# Reshaping a minibinder against a Kef-type accessory protein

The chemical problem at this site is how to cover nonpolar strands and neighboring loops that are interspersed with charges of both signs. The target is a probable Kef-type transport system accessory protein, possibly just one domain of it, and the binder is a 68-residue, three-helix miniprotein. All structures and binding effects here are computed rather than measured, so they may be mistaken.

Target sequence: MPVRESDLPNVGRKYELDLAAGGRLSVVIGHDGTRTLYRQRDAGEDAERVAELTGEEARQFGAVLGGAYFQPAESETADVPVGDARIEWYDVTADSPLAGNSVGHSAIRAETGATLLAIQRGSDTIANPGAGEVIEAGDVLVTLGTRDEQRELQQRVNKDSDA

Starting binder: SNIIKAIESRLLEIHRNSDDPLDKRYAKSFLIIMYELMERYGDGDDPYTESIFRQILESRKLRFPKYN

Every swap is in the binder, and each mutant is built from and compared with the working design, meaning the best so far.

## R25→L/E50→H/L57→W

R25, on helix 2, forms a salt bridge with target D79. On helix 3, E50 hydrogen-bonds to target Q120 and L57 rests against target W89. R25→L/E50→H/L57→W leaves the predicted hold on the target far looser. No reliable binding mode emerges. Lost polar pairings or crowding by the tryptophan could be responsible, but the swaps cannot be separated.

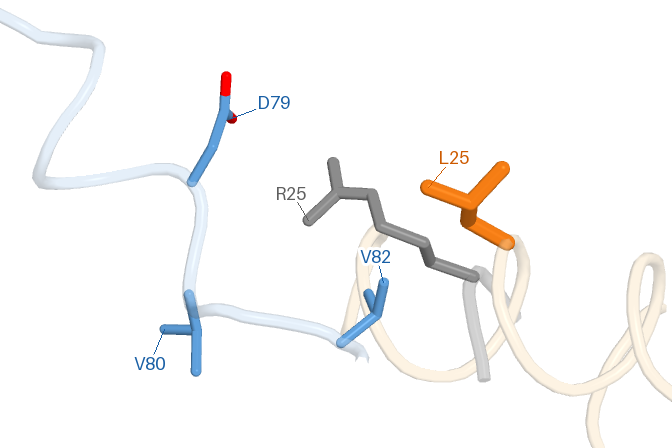
R25→L is overlaid on the earlier pose, with the old side chain gray, the new one orange and target D79, V80 and V82 blue. Only one of the repeated predictions is pictured each time, with dashes for its possible hydrogen bonds; the text counts only contacts that most of the models share.

## F30→V

F30, on helix 2, lies against target A85, R86, I87 and L144. For F30→V, the computed verdict is strongly unfavorable. The binder has no well-defined position, plausibly because valine is too short to cover the patch beneath the ring.

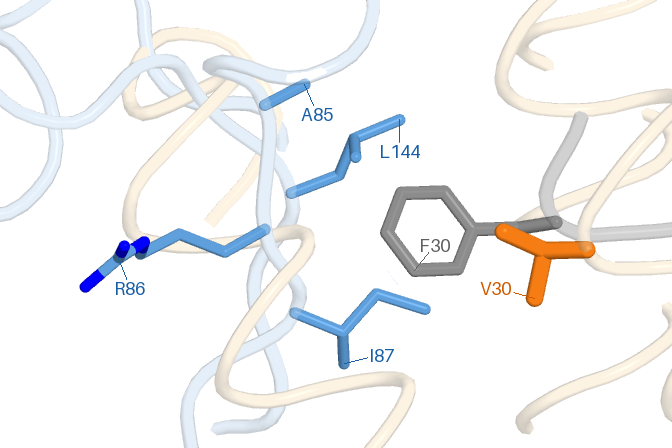
F30→V is overlaid near target A85, R86, I87 and L144.

## S1→H/N2→L/E58→F

At the N-terminus, S1 hydrogen-bonds to the backbone of target S123 and T125, and N2 grazes the latter. E58, on helix 3, leans on target W89 near the like charge of target E88. The predicted call on S1→H/N2→L/E58→F is much worse. The placement becomes uncertain, perhaps through loss of the serine's hydrogen bonds or through added bulk.

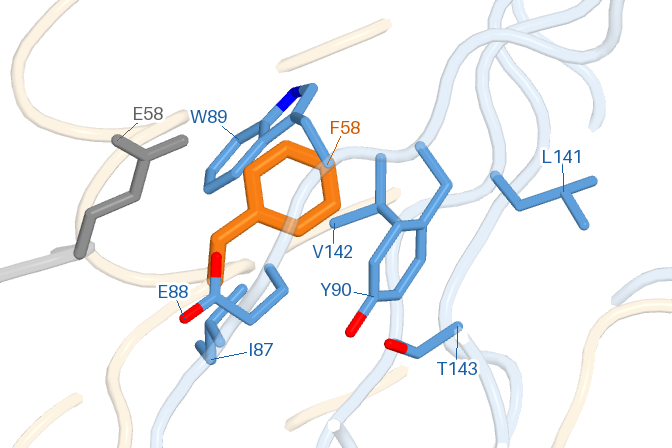
E58→F is overlaid near target I87, E88 and W89.

## R10→F

R10, on helix 1, lies against target L117. R10→F is predicted to underperform the working design badly. There is no convincing complex to inspect, but a rigid ring may fit poorly where a flexible chain can touch the leucine and keep its charged tip in water.

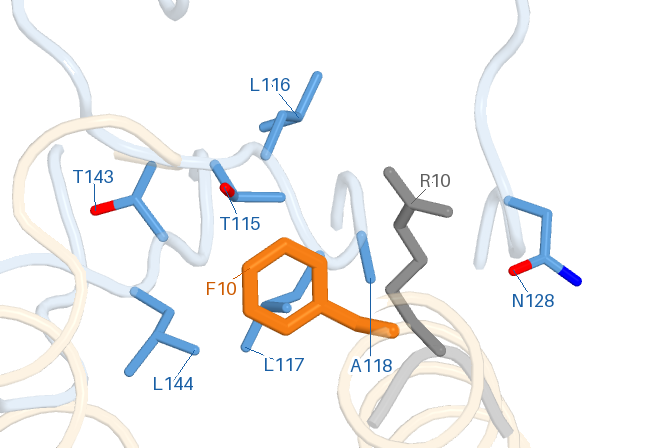
R10→F is overlaid near target L116, L117 and N128.

## N2→H/L22→I/R54→K

N2 brushes target T125, L22 on helix 2 has no steady partner, and R54 on helix 3 lies against target W89. N2→H/L22→I/R54→K leaves the modelled grip far weaker. The binder finds no clear seat. Arginine's flat guanidinium may suit the indole better than lysine's amine does, although that swap is not isolated.

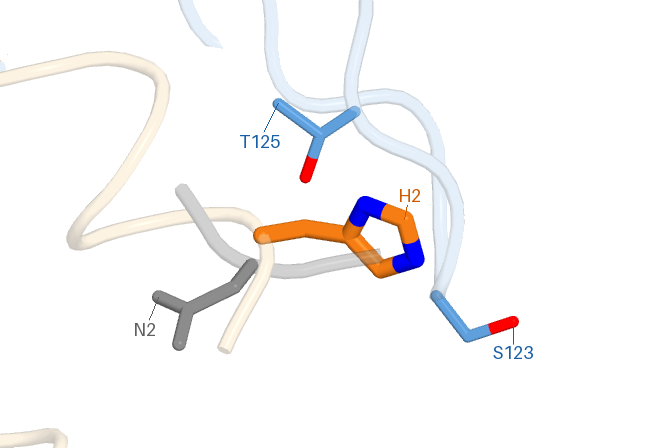
N2→H is overlaid near target S123 and T125.

## I3→R

I3, on helix 1, nestles against target Q120, T125 and V142, and its backbone hydrogen-bonds to that threonine. Looking at I3→R, the predicted verdict is very unfavorable. No dependable arrangement remains, probably because a long, charged side chain is costly to bury in the isoleucine's place.

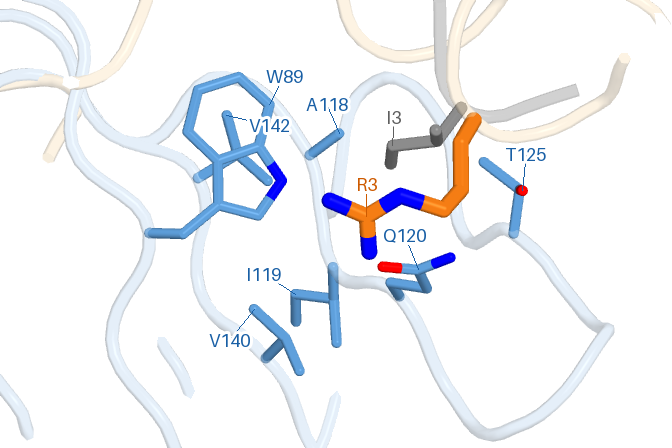
I3→R is overlaid near target Q120, T125 and V142.

## R10→I/S29→R/F30→M

R10 touches target L117, S29 on helix 2 skims target V82, and F30 covers the patch around target I87. For R10→I/S29→R/F30→M, the computed call is far worse. The complex is poorly defined. The earlier single swaps cast suspicion on positions 10 and 30, without clearing the new arginine.

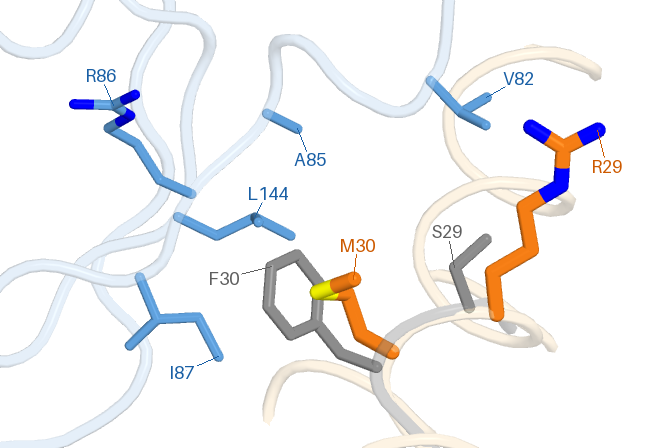
F30→M and S29→R are overlaid near target V82, I87 and L144.

## E58→S

E58 contacts target W89 while holding its carboxylate close to that of target E88. E58→S outperforms the working design in predicted binding and is carried forward.

The binder shifts, leaving S58 in light contact with target R86, I87 and E88. Binder L57 gains a backbone-to-backbone hydrogen bond with target I87, and binder S29 bonds to the backbone of target P81. In exchange, binder I3 stops packing against target T125, while binder R60 loses its bonds to the backbone of target G83 and A85 and approaches target R147. Relief of charge repulsion is the likely benefit. Phenylalanine also removed the charge, but brought bulk and other swaps with it.

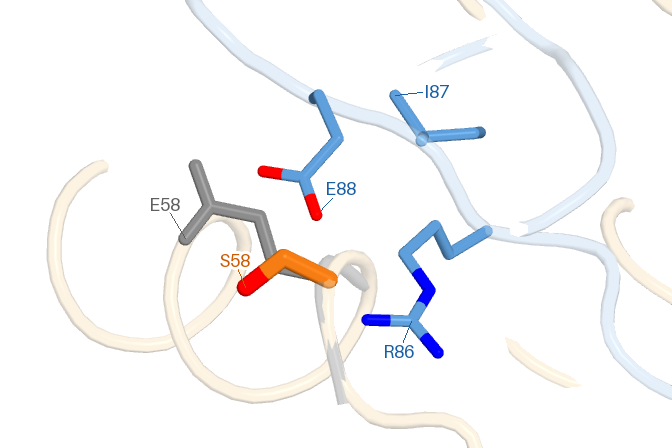
E58→S is shown with target R86, I87 and E88, the old binder overlaid on the new pose.

## N2→E

N2 makes only glancing contact with target T125. N2→E leaves the expected hold much looser. No trustworthy binding mode remains, and so slight a contact does not explain the loss.

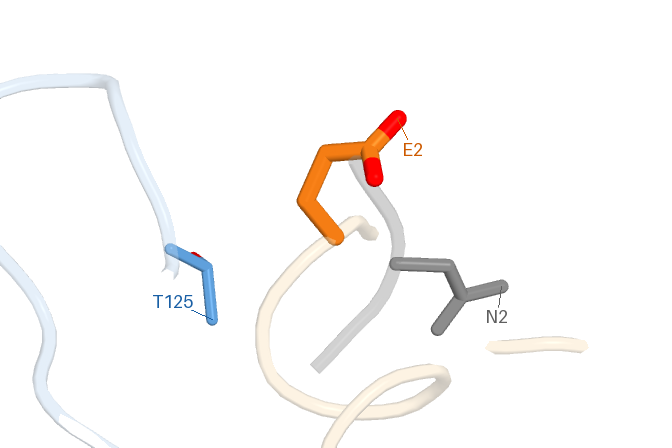
N2→E is shown beside target T125.

## R60→G

R60, in the loop after helix 3, presses against target R86 and R147, which share its positive charge. For R60→G, the computed verdict is favorable, and the swap joins the working design.

The binder moves again, with G60 just brushing target V82 and A85, and binder I33 settling onto target V80. Removing the repulsion probably outweighs the lost packing, and glycine's flexibility may help the loop adjust.

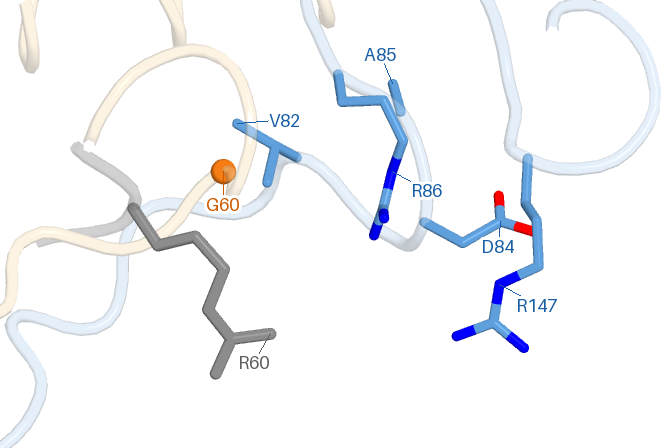
R60→G is shown with target V82, A85, R86 and R147.

## Y26→I

Y26, on helix 2, rests on target V82 and A85. The predicted call on Y26→I is far worse. In a shifted pose, I26 meets target A85 and L144, and binder D20 loses its salt bridge to target R109. Seating the shorter side chain may come at the expense of that ion pair.

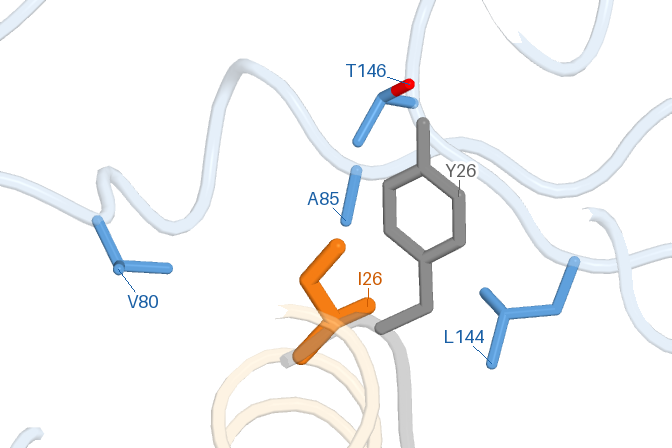
Y26→I is shown with target V80, A85 and L144, the old binder overlaid on the new pose.

## L22→E/D23→L/Y26→I

Along helix 2, L22 has no lasting target contact, D23 forms a salt bridge with target R109, and Y26 rests on target V82 and A85. L22→E/D23→L/Y26→I is predicted to outperform the working design, and all three swaps are kept.

I26 now reaches target V82, A85 and L144, and the bridge from binder D20 survives. L23 lightly touches target R109, T115 and L144, while E22 has no steady partner. Binder Y41 gains a hydrogen bond to the backbone of target G66, and binder S29 stops packing against target V82. Since Y26→I fares badly alone, one or both companions must matter. Perhaps leucine lets the helix sit more comfortably beside nonpolar surface, but neither companion is tested separately.

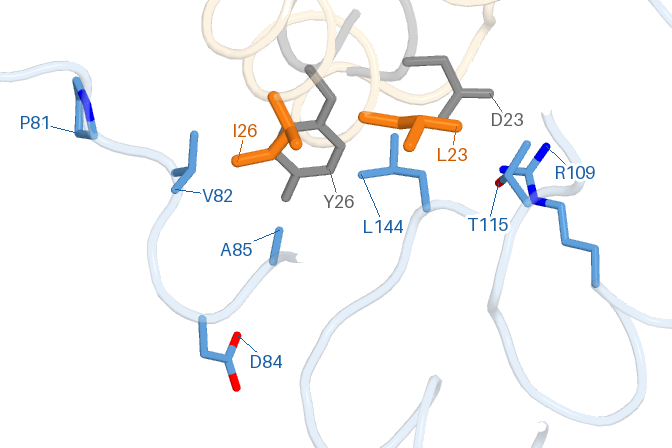
Y26→I and D23→L are shown with target V82, A85, R109 and L144.

## F30→Y/R54→E/S58→L

F30 now covers target V82, A85, R86, I87 and L144. R54 lies on target W89, and S58 skims target R86 through E88. F30→Y/R54→E/S58→L leaves the computed hold far looser. The binder's position is unresolved. A buried hydroxyl, an acid beside the indole and renewed bulk at 58 are all possible causes.

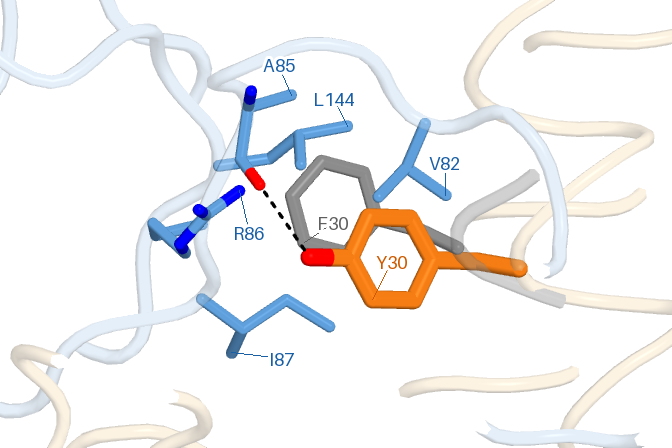
F30→Y is shown with target V82, A85, I87 and L144.

## I7→F

I7, on helix 1, fits against target W89 and V142. Looking at I7→F, the modelled verdict is strongly unfavorable.

The ring keeps those partners and adds target L117, but the binder shifts. Its R10 approaches the like charge of target R109, its D20 loses the bridge to that arginine, and its Y41 loses the bond to target G66. Extra local packing seems to pull distant polar contacts out of register.

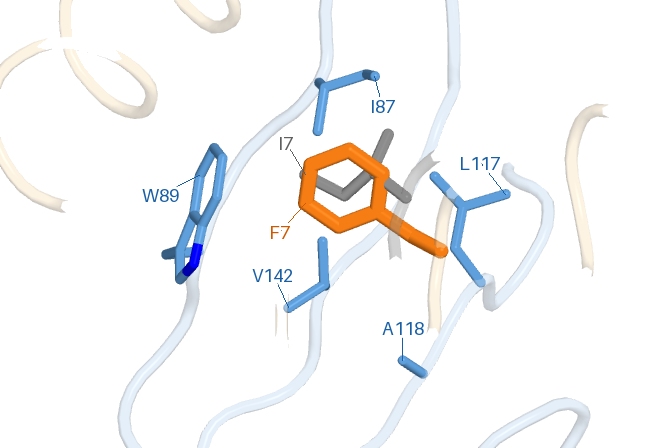
I7→F is shown with target W89, L117 and V142.

## I56→W

I56, on helix 3, touches target A68. I56→W roughly matches the working design in predicted binding, so isoleucine stays. Tryptophan meets the same alanine, and binder R63 picks up contact with target T77. This spot appears to have room for bulk without rewarding it.

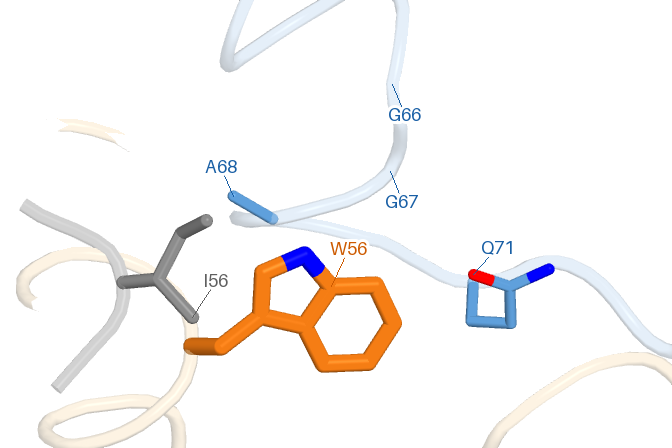
I56→W is shown with target G66, G67, A68 and Q71.

## I26→S/S59→A/G60→I

I26 sits on target V82, A85 and L144. S59 makes a backbone hydrogen bond to target R86, and G60 grazes target V82 and R86. For I26→S/S59→A/G60→I, the predicted call is much worse. No clear complex emerges. Serine may leave the nonpolar patch uncovered, or isoleucine may restrict the loop.

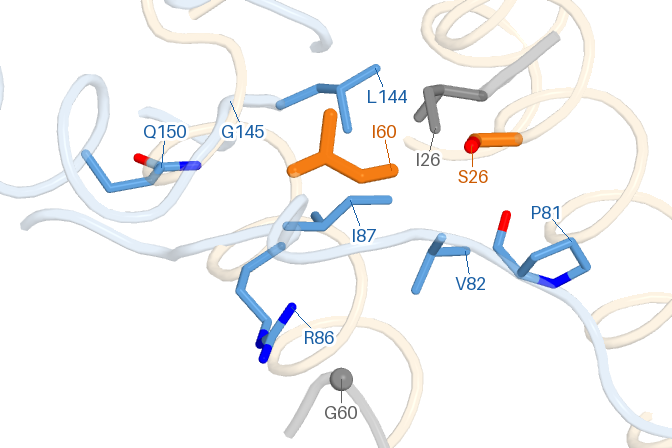
I26→S and G60→I are overlaid near target V82, R86 and L144.

## The final design and what the target wants

The best design carries L22→E/D23→L/Y26→I/E58→S/R60→G. It has a confidently modelled interface and is predicted to bind far better than the start.

Final binder: SNIIKAIESRLLEIHRNSDDPELKRIAKSFLIIMYELMERYGDGDDPYTESIFRQILSSGKLRFPKYN

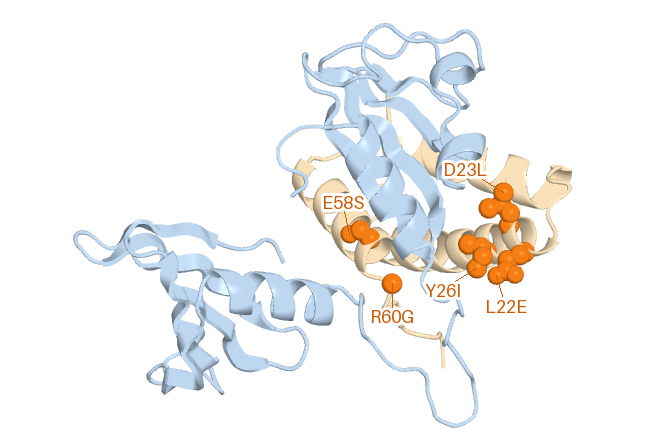
The final complex shows the target in pale blue and the binder in pale orange, with side chains that differ from the start as orange spheres.

The predictions favor closely fitted nonpolar side chains over the target's strands. That means isoleucine at binder positions 3 and 7 against target V142, and phenylalanine at 30 over target I87 and L144. Isoleucine at 26 is favored only alongside L22→E/D23→L. Arginine is preferred at 10, beside target L117, and less certainly at 54, beside target W89.

Around this core, the favored model keeps the salt bridge from binder D20 to target R109, along with hydrogen bonds from binder S29, Y41 and L57 to the target's backbone. Binder positions 58 and 60 do best small and uncharged, apparently because their original side chains face like charges. The predictions argue against a positive charge at 3, a ring at 7 or 10, shrinking F30 and, for unclear reasons, an acid at 2.